Designing a nanobody against a four-helix bundle

The target was a four-helix bundle protein from an Acidobacteriota bacterium, possibly one domain of a larger protein. Its site was mostly helical, with some loop residues, and mixed hydrophobic side chains with charged and polar ones.

Target sequence: MPKNSYRDLVAWQIAMDLVDEIYRTVRAFPKDETYALSLQMRKAAMSIPCNIAEGHGRFSLRDFRHFLREARASGLELETEITIASRQRYIDVEREAILLEQTARVGQVINGLIRHLGQRLHDG

Starting nanobody: EVKLVESGGGLVQPGGSLRLSCAASGSLTRLVTVGWYRQTPGKQRDLVADILLYLATKYGDSVKGRFTISRDNTKNTVYLQMNSLKPEDTAVYYCYGKDVDDNEYWGQGTQVTVSS

All structures and binding effects described here were computed, and none was measured in a laboratory. Numbering runs sequentially along each chain, without an antibody scheme. Every mutation was made in the binder, on the baseline, meaning the best design so far.

At the start, the binder's CDR2 loop lay against the target's Leu9, Leu61, Phe64, Leu113 and Leu117. Binder Asp50, also in CDR2, formed a salt bridge with target Arg120, while Asp101 and Asp102 in CDR3 paired with target Arg105 and Arg115.

Trial 1 put methionine in place of Leu53 and valine in place of Leu55, and computed binding stayed about level. Methionine, similarly hydrophobic, kept leucine's contacts with target Phe64, Leu113 and Leu117. The shorter valine still touched target His56 and Phe64 but not Leu61, and binder Asp101 lost its salt bridge. The baseline stood.

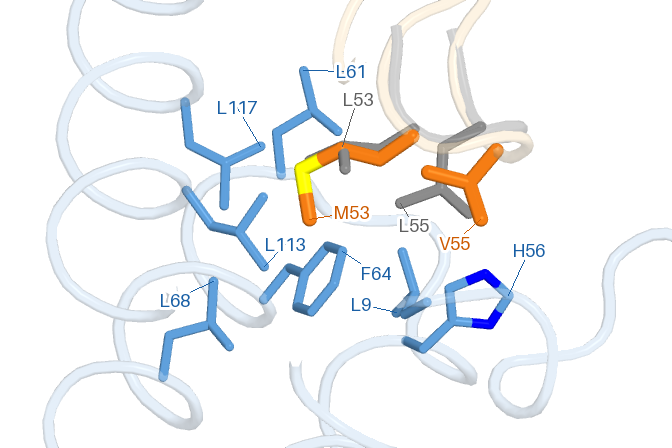
Met53 and Val55 near target His56, Leu61, Phe64, Leu113 and Leu117, with old side chains gray, new ones orange and target residues blue. Dashes in these pictures mark polar contacts in a single prediction; some don't hold up in repeat predictions, and the text doesn't count them.

With tyrosine in place of Leu53 and asparagine in place of Asp102, trial 2 sent computed binding sharply down. No reliable complex was predicted. Tyrosine may have been too bulky for leucine's hydrophobic niche, and neutral asparagine could not form a salt bridge with target Arg115.

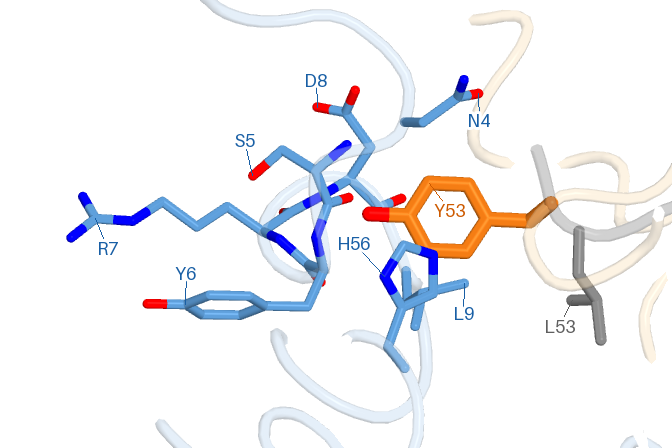
Tyr53, overlaid on the baseline pose, near target Asp8, Leu9 and His56.

Trial 3, with tyrosine in place of Asp50 and leucine in place of Tyr54, was expected to reduce affinity greatly. Its placement was uncertain. It removed both the charge facing target Arg120 and the ring against target Asn4, Asp8 and Leu9, and either loss could have mattered.

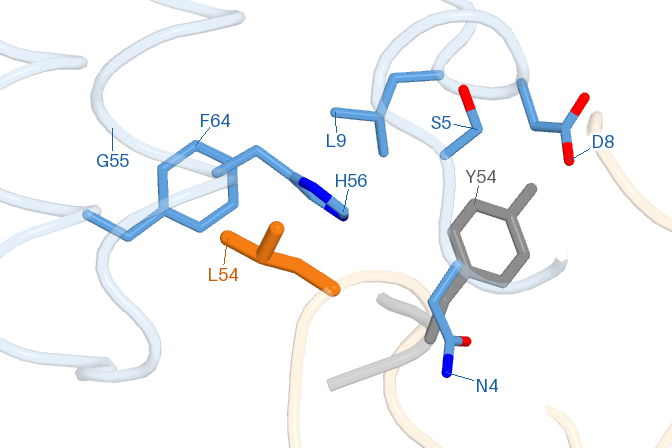
Leu54, overlaid on the baseline pose, near target Asn4, Asp8 and Leu9.

In trial 4, phenylalanine in place of Tyr54 and valine in place of Leu55 raised computed binding. Phenylalanine kept tyrosine's contacts without the hydroxyl, while valine retained only target His56. Binder framework residues Arg71 and Asn73 gained hydrogen bonds to target Asn4, though the Asp101 bridge was lost. Since Val55 had appeared in a neutral pair, the ring was the likelier contributor. Both mutations entered the baseline.

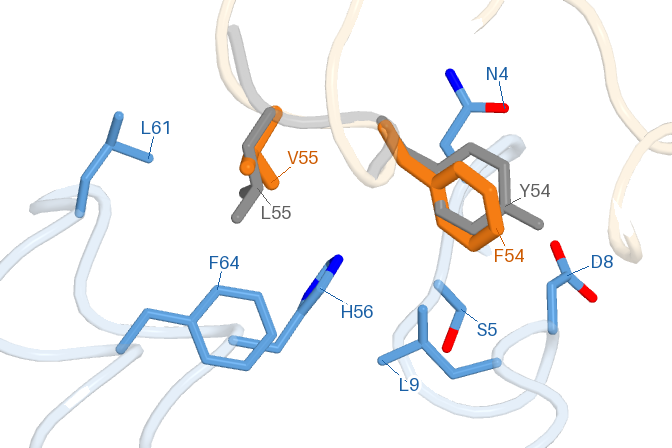
Phe54 and Val55 near target Asn4, Asp8, Leu9 and His56.

Trial 5 combined tyrosine in place of Val32, serine in place of Thr33, proline in place of Leu52 and tryptophan in place of Phe54. Computed binding fell steeply, and no dependable pose emerged. Larger rings may have crowded target His116 and Leu9, or proline may have distorted CDR2, where leucine had touched target His116, Leu117 and Arg120.

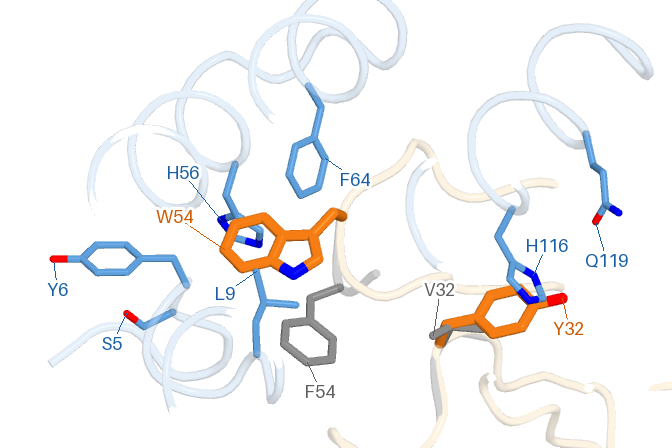
Trp54 and Tyr32, overlaid on the baseline pose, near target Leu9, His56 and His116.

Leucine in place of Val55 and phenylalanine in place of Lys98, in trial 6, were expected to reduce affinity substantially. Leucine touched target Phe64 instead of His56, and phenylalanine only grazed target His116, against which lysine had rested. Binder Lys58 left target Arg120, although the Asp101 bridge returned. Leucine had been tolerated earlier, which cast more suspicion on Phe98.

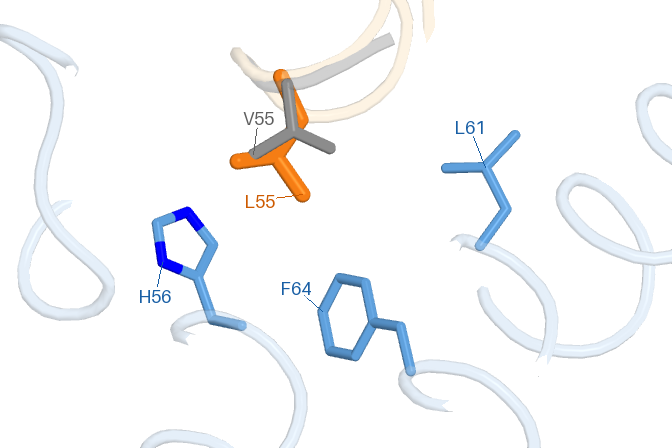
Leu55 near target His56, Leu61 and Phe64.

Trial 7 placed glutamine in place of Asp50 and aspartate in place of Thr57, and computed binding dropped a long way. The complex could not be modelled with confidence. An acid at position 57, which had only brushed target Arg120, apparently could not substitute for the original salt bridge.

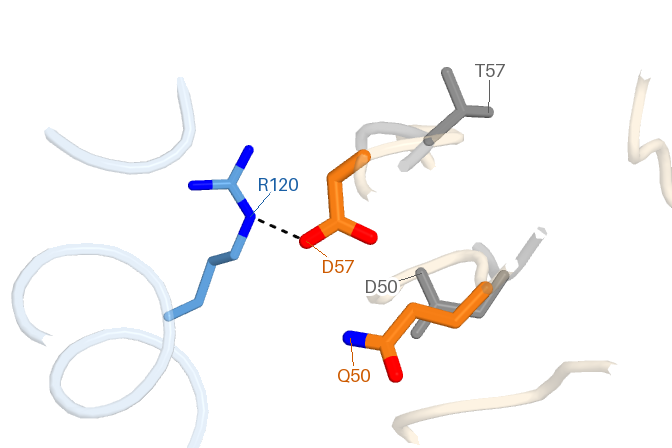
Asp57 and Gln50 with target Arg120.

Valine in place of Ala56 and leucine in place of Val100 left computed binding essentially unchanged in trial 8. Leucine reached beyond target Gly112 to Val109 and Leu113. Valine kept target Leu61 but lost alanine's backbone hydrogen bond to Arg120, and binder Asp102 lost its hydrogen bond to target His116. Gains and losses may have cancelled, and neither mutation was kept.

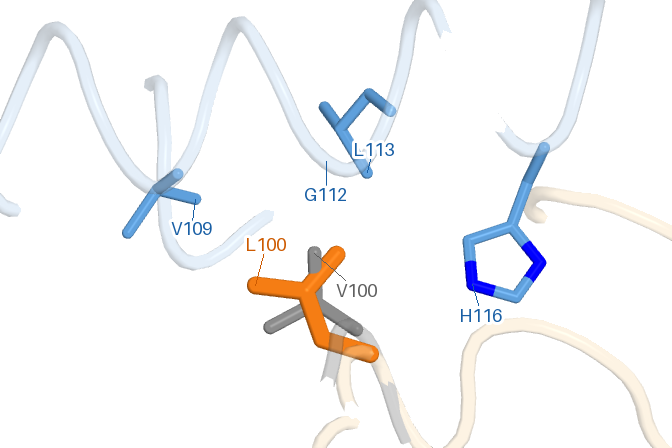
Leu100 near target Val109, Gly112, Leu113 and His116.

Trial 9 introduced serine in place of Leu52, isoleucine in place of Phe54, proline in place of Ala56 and asparagine in place of Asp99. Computed binding went far down, with no trustworthy pose. Reduced hydrophobic cover over target Leu117 and Leu9 was one possible cause, and proline's constraint on the backbone was another.

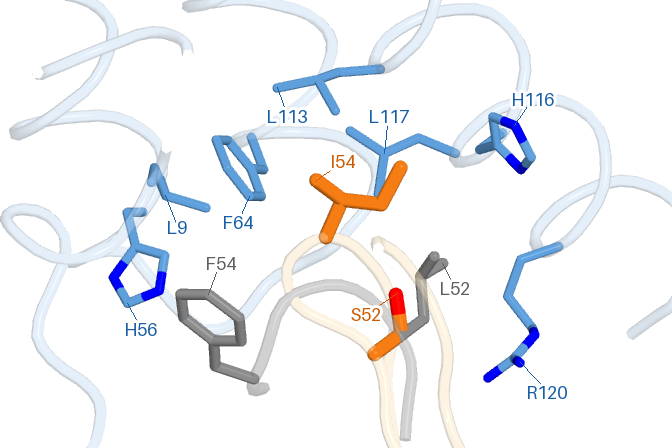
Ile54 and Ser52, overlaid on the baseline pose, near target Leu9, Phe64, Leu117 and Arg120.

Trial 10, with histidine in place of Val32 and valine in place of Leu53, was expected to enhance affinity. In CDR1, histidine kept valine's contact with target His116, added a hydrogen bond to it and reached Leu113. Val53 held target Phe64, exchanged Leu117 for Leu9 and made a backbone hydrogen bond to His56, suggesting that a compact side chain let the loop settle differently. The binder's Asp101 bridge also returned. This became the baseline.

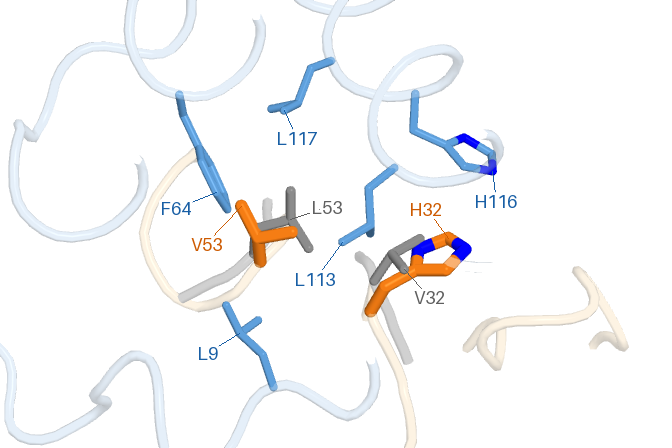
Val53 and His32 near target Leu9, Phe64, Leu113 and His116.

Computed binding went down in trial 11, with tyrosine in place of Thr29 and histidine in place of Phe54. Tyrosine touched target Asp8 as threonine had. Histidine kept target Asp8 and Leu9 and added a backbone hydrogen bond to Asn4. The contacts did not explain the decline, though a polar ring may have suited Leu9 less well.

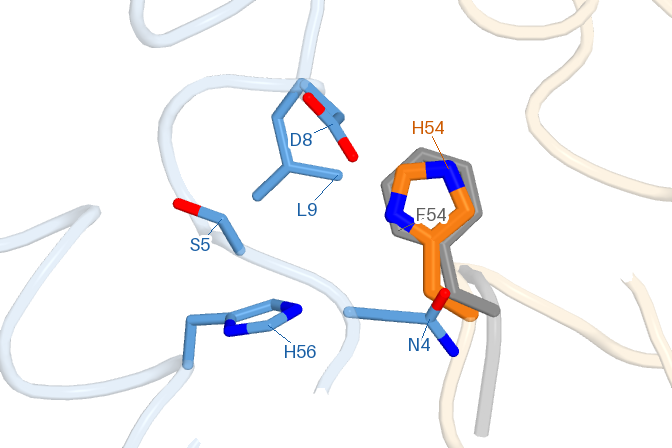
His54 near target Asn4, Asp8 and Leu9.

Trial 12 brought isoleucine in place of Arg30, phenylalanine in place of Leu31, phenylalanine in place of Leu52 and aspartate in place of Ala56. Computed binding went up. Phe52 added target Leu113 to leucine's contacts with His116, Leu117 and Arg120. Asp56 kept alanine's contacts and added a salt bridge to target Arg120, perhaps offsetting the nearby positive charge of binder Lys58. Positions 30 and 31 made little or no contact, so the CDR2 pair seemed the likelier cause. All four were carried forward.

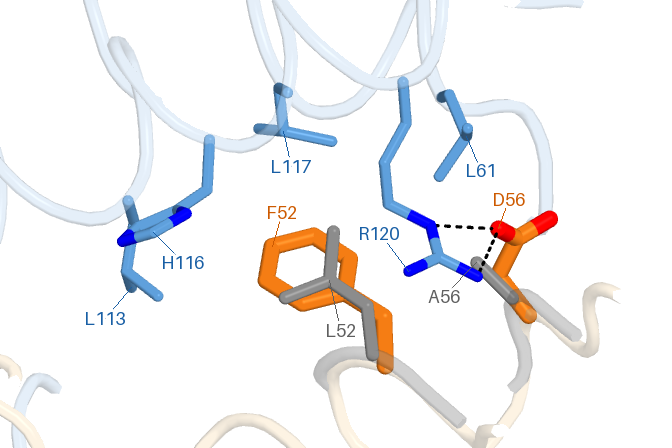
Phe52 and Asp56 near target Leu61, Leu113, His116, Leu117 and Arg120.

In trial 13, valine in place of His32, leucine in place of Phe52, serine in place of Asp56 and serine in place of Asp102 were expected to reduce affinity markedly. Valine lost the hydrogen bond to target His116, and leucine no longer reached Leu113 or His116. The serines offered only hydrogen bonds to target Arg120 and Arg115, where there had been salt bridges. These losses probably added up.

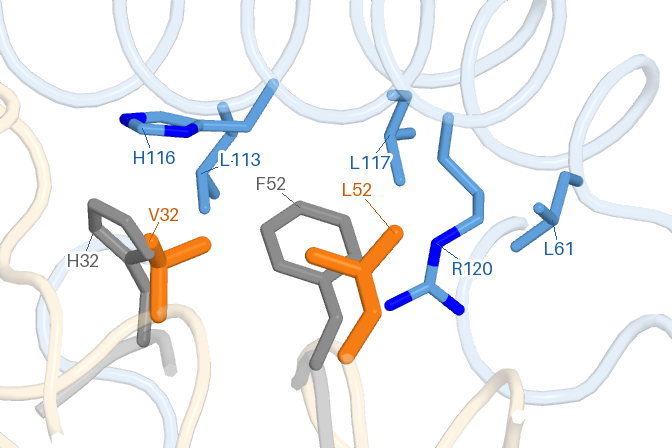
Leu52 and Val32 near target Leu113, His116, Leu117 and Arg120.

Trial 14 used valine in place of Phe54 and glutamate in place of Asp102, and computed binding declined. Valine only skimmed target Asp8 and Leu9. Glutamate stayed on target His116 but lost the bridge to Arg115, suggesting that side-chain length mattered as well as charge.

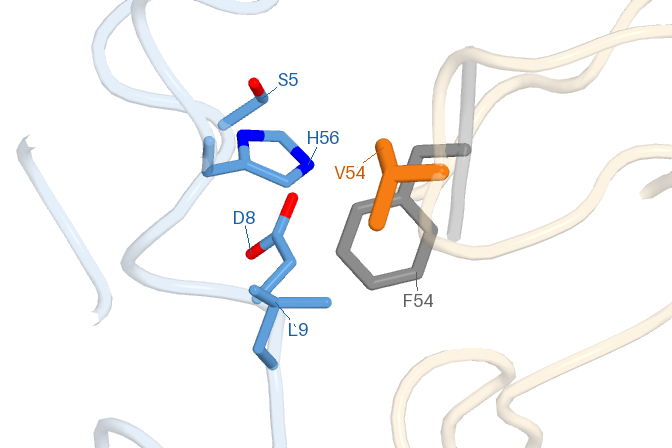
Val54 near target Ser5, Asp8, Leu9 and His56.

Tyrosine in place of Phe54 and tryptophan in place of Asp102 drove computed binding steeply down in trial 15. Tyrosine kept the ring contacts and hydrogen-bonded to the backbone of target Asp8. Tryptophan spread over target Gly112, Leu113 and His116, but the Arg115 bridge disappeared, as did binder His32's hydrogen bond. The added packing apparently did not compensate.

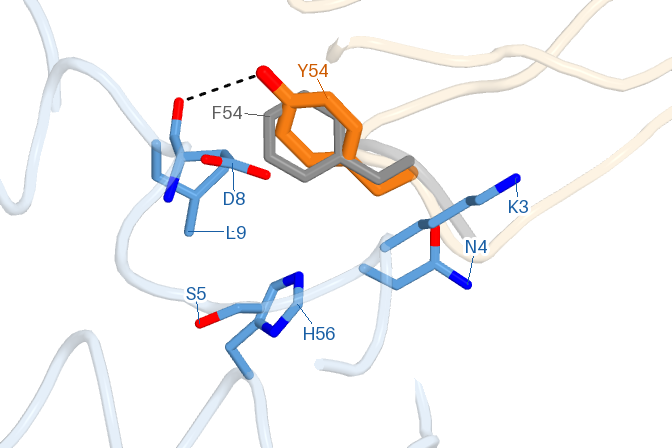
Tyr54 near target Asn4, Asp8 and Leu9.

Trial 16, with tryptophan in place of Asp50 and asparagine in place of Phe54, was expected to reduce affinity severely. Tryptophan lay against target His116 and Arg120 without a salt bridge, and asparagine made no stable contact. Binder Phe52 also lost target Arg120, and binder Val53 lost target Phe64, so the disruption seemed to spread along CDR2.

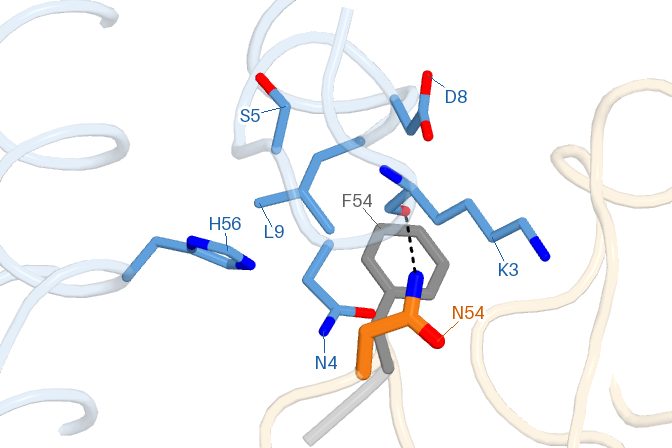
Asn54 near target Asn4, Asp8, Leu9 and His56.

The best design came from trial 12 and included the mutations of trials 4 and 10. Its computed binding was far above that of the start, and its interface was predicted with confidence.

Final nanobody: EVKLVESGGGLVQPGGSLRLSCAASGSLTIFHTVGWYRQTPGKQRDLVADIFVFVDTKYGDSVKGRFTISRDNTKNTVYLQMNSLKPEDTAVYYCYGKDVDDNEYWGQGTQVTVSS

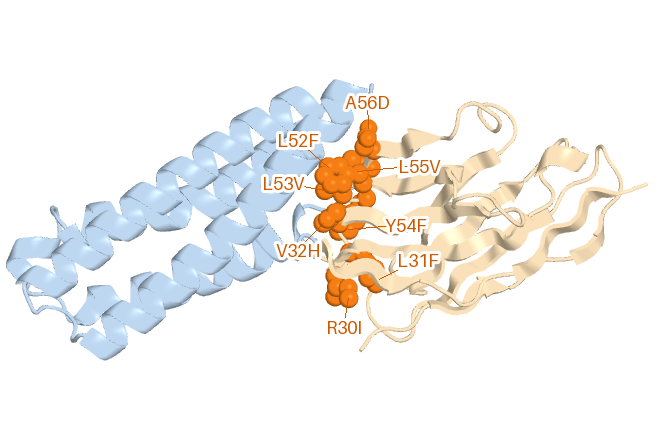
The final complex, with the target pale blue, the binder pale orange and side chains that differ from the start as orange spheres.

Overall, the predictions favored a hydrophobic CDR2 supported by well-placed acids, although no mutation was tested alone. The preferred binder had phenylalanine at 52 over target Leu113 and Leu117, compact valine at 53 against target Leu9 and Phe64, and phenylalanine at 54 against target Asp8 and Leu9, with valine beside it at 55. Histidine at 32 hydrogen-bonded to target His116. Aspartates at 50 and 56 paired with target Arg120, and those at 101 and 102 with target Arg105 and Arg115. The predictions argued against replacing Asp50 or Asp102, even with similar residues, against small, polar or oversized side chains at 54, and against proline at 52 or 56.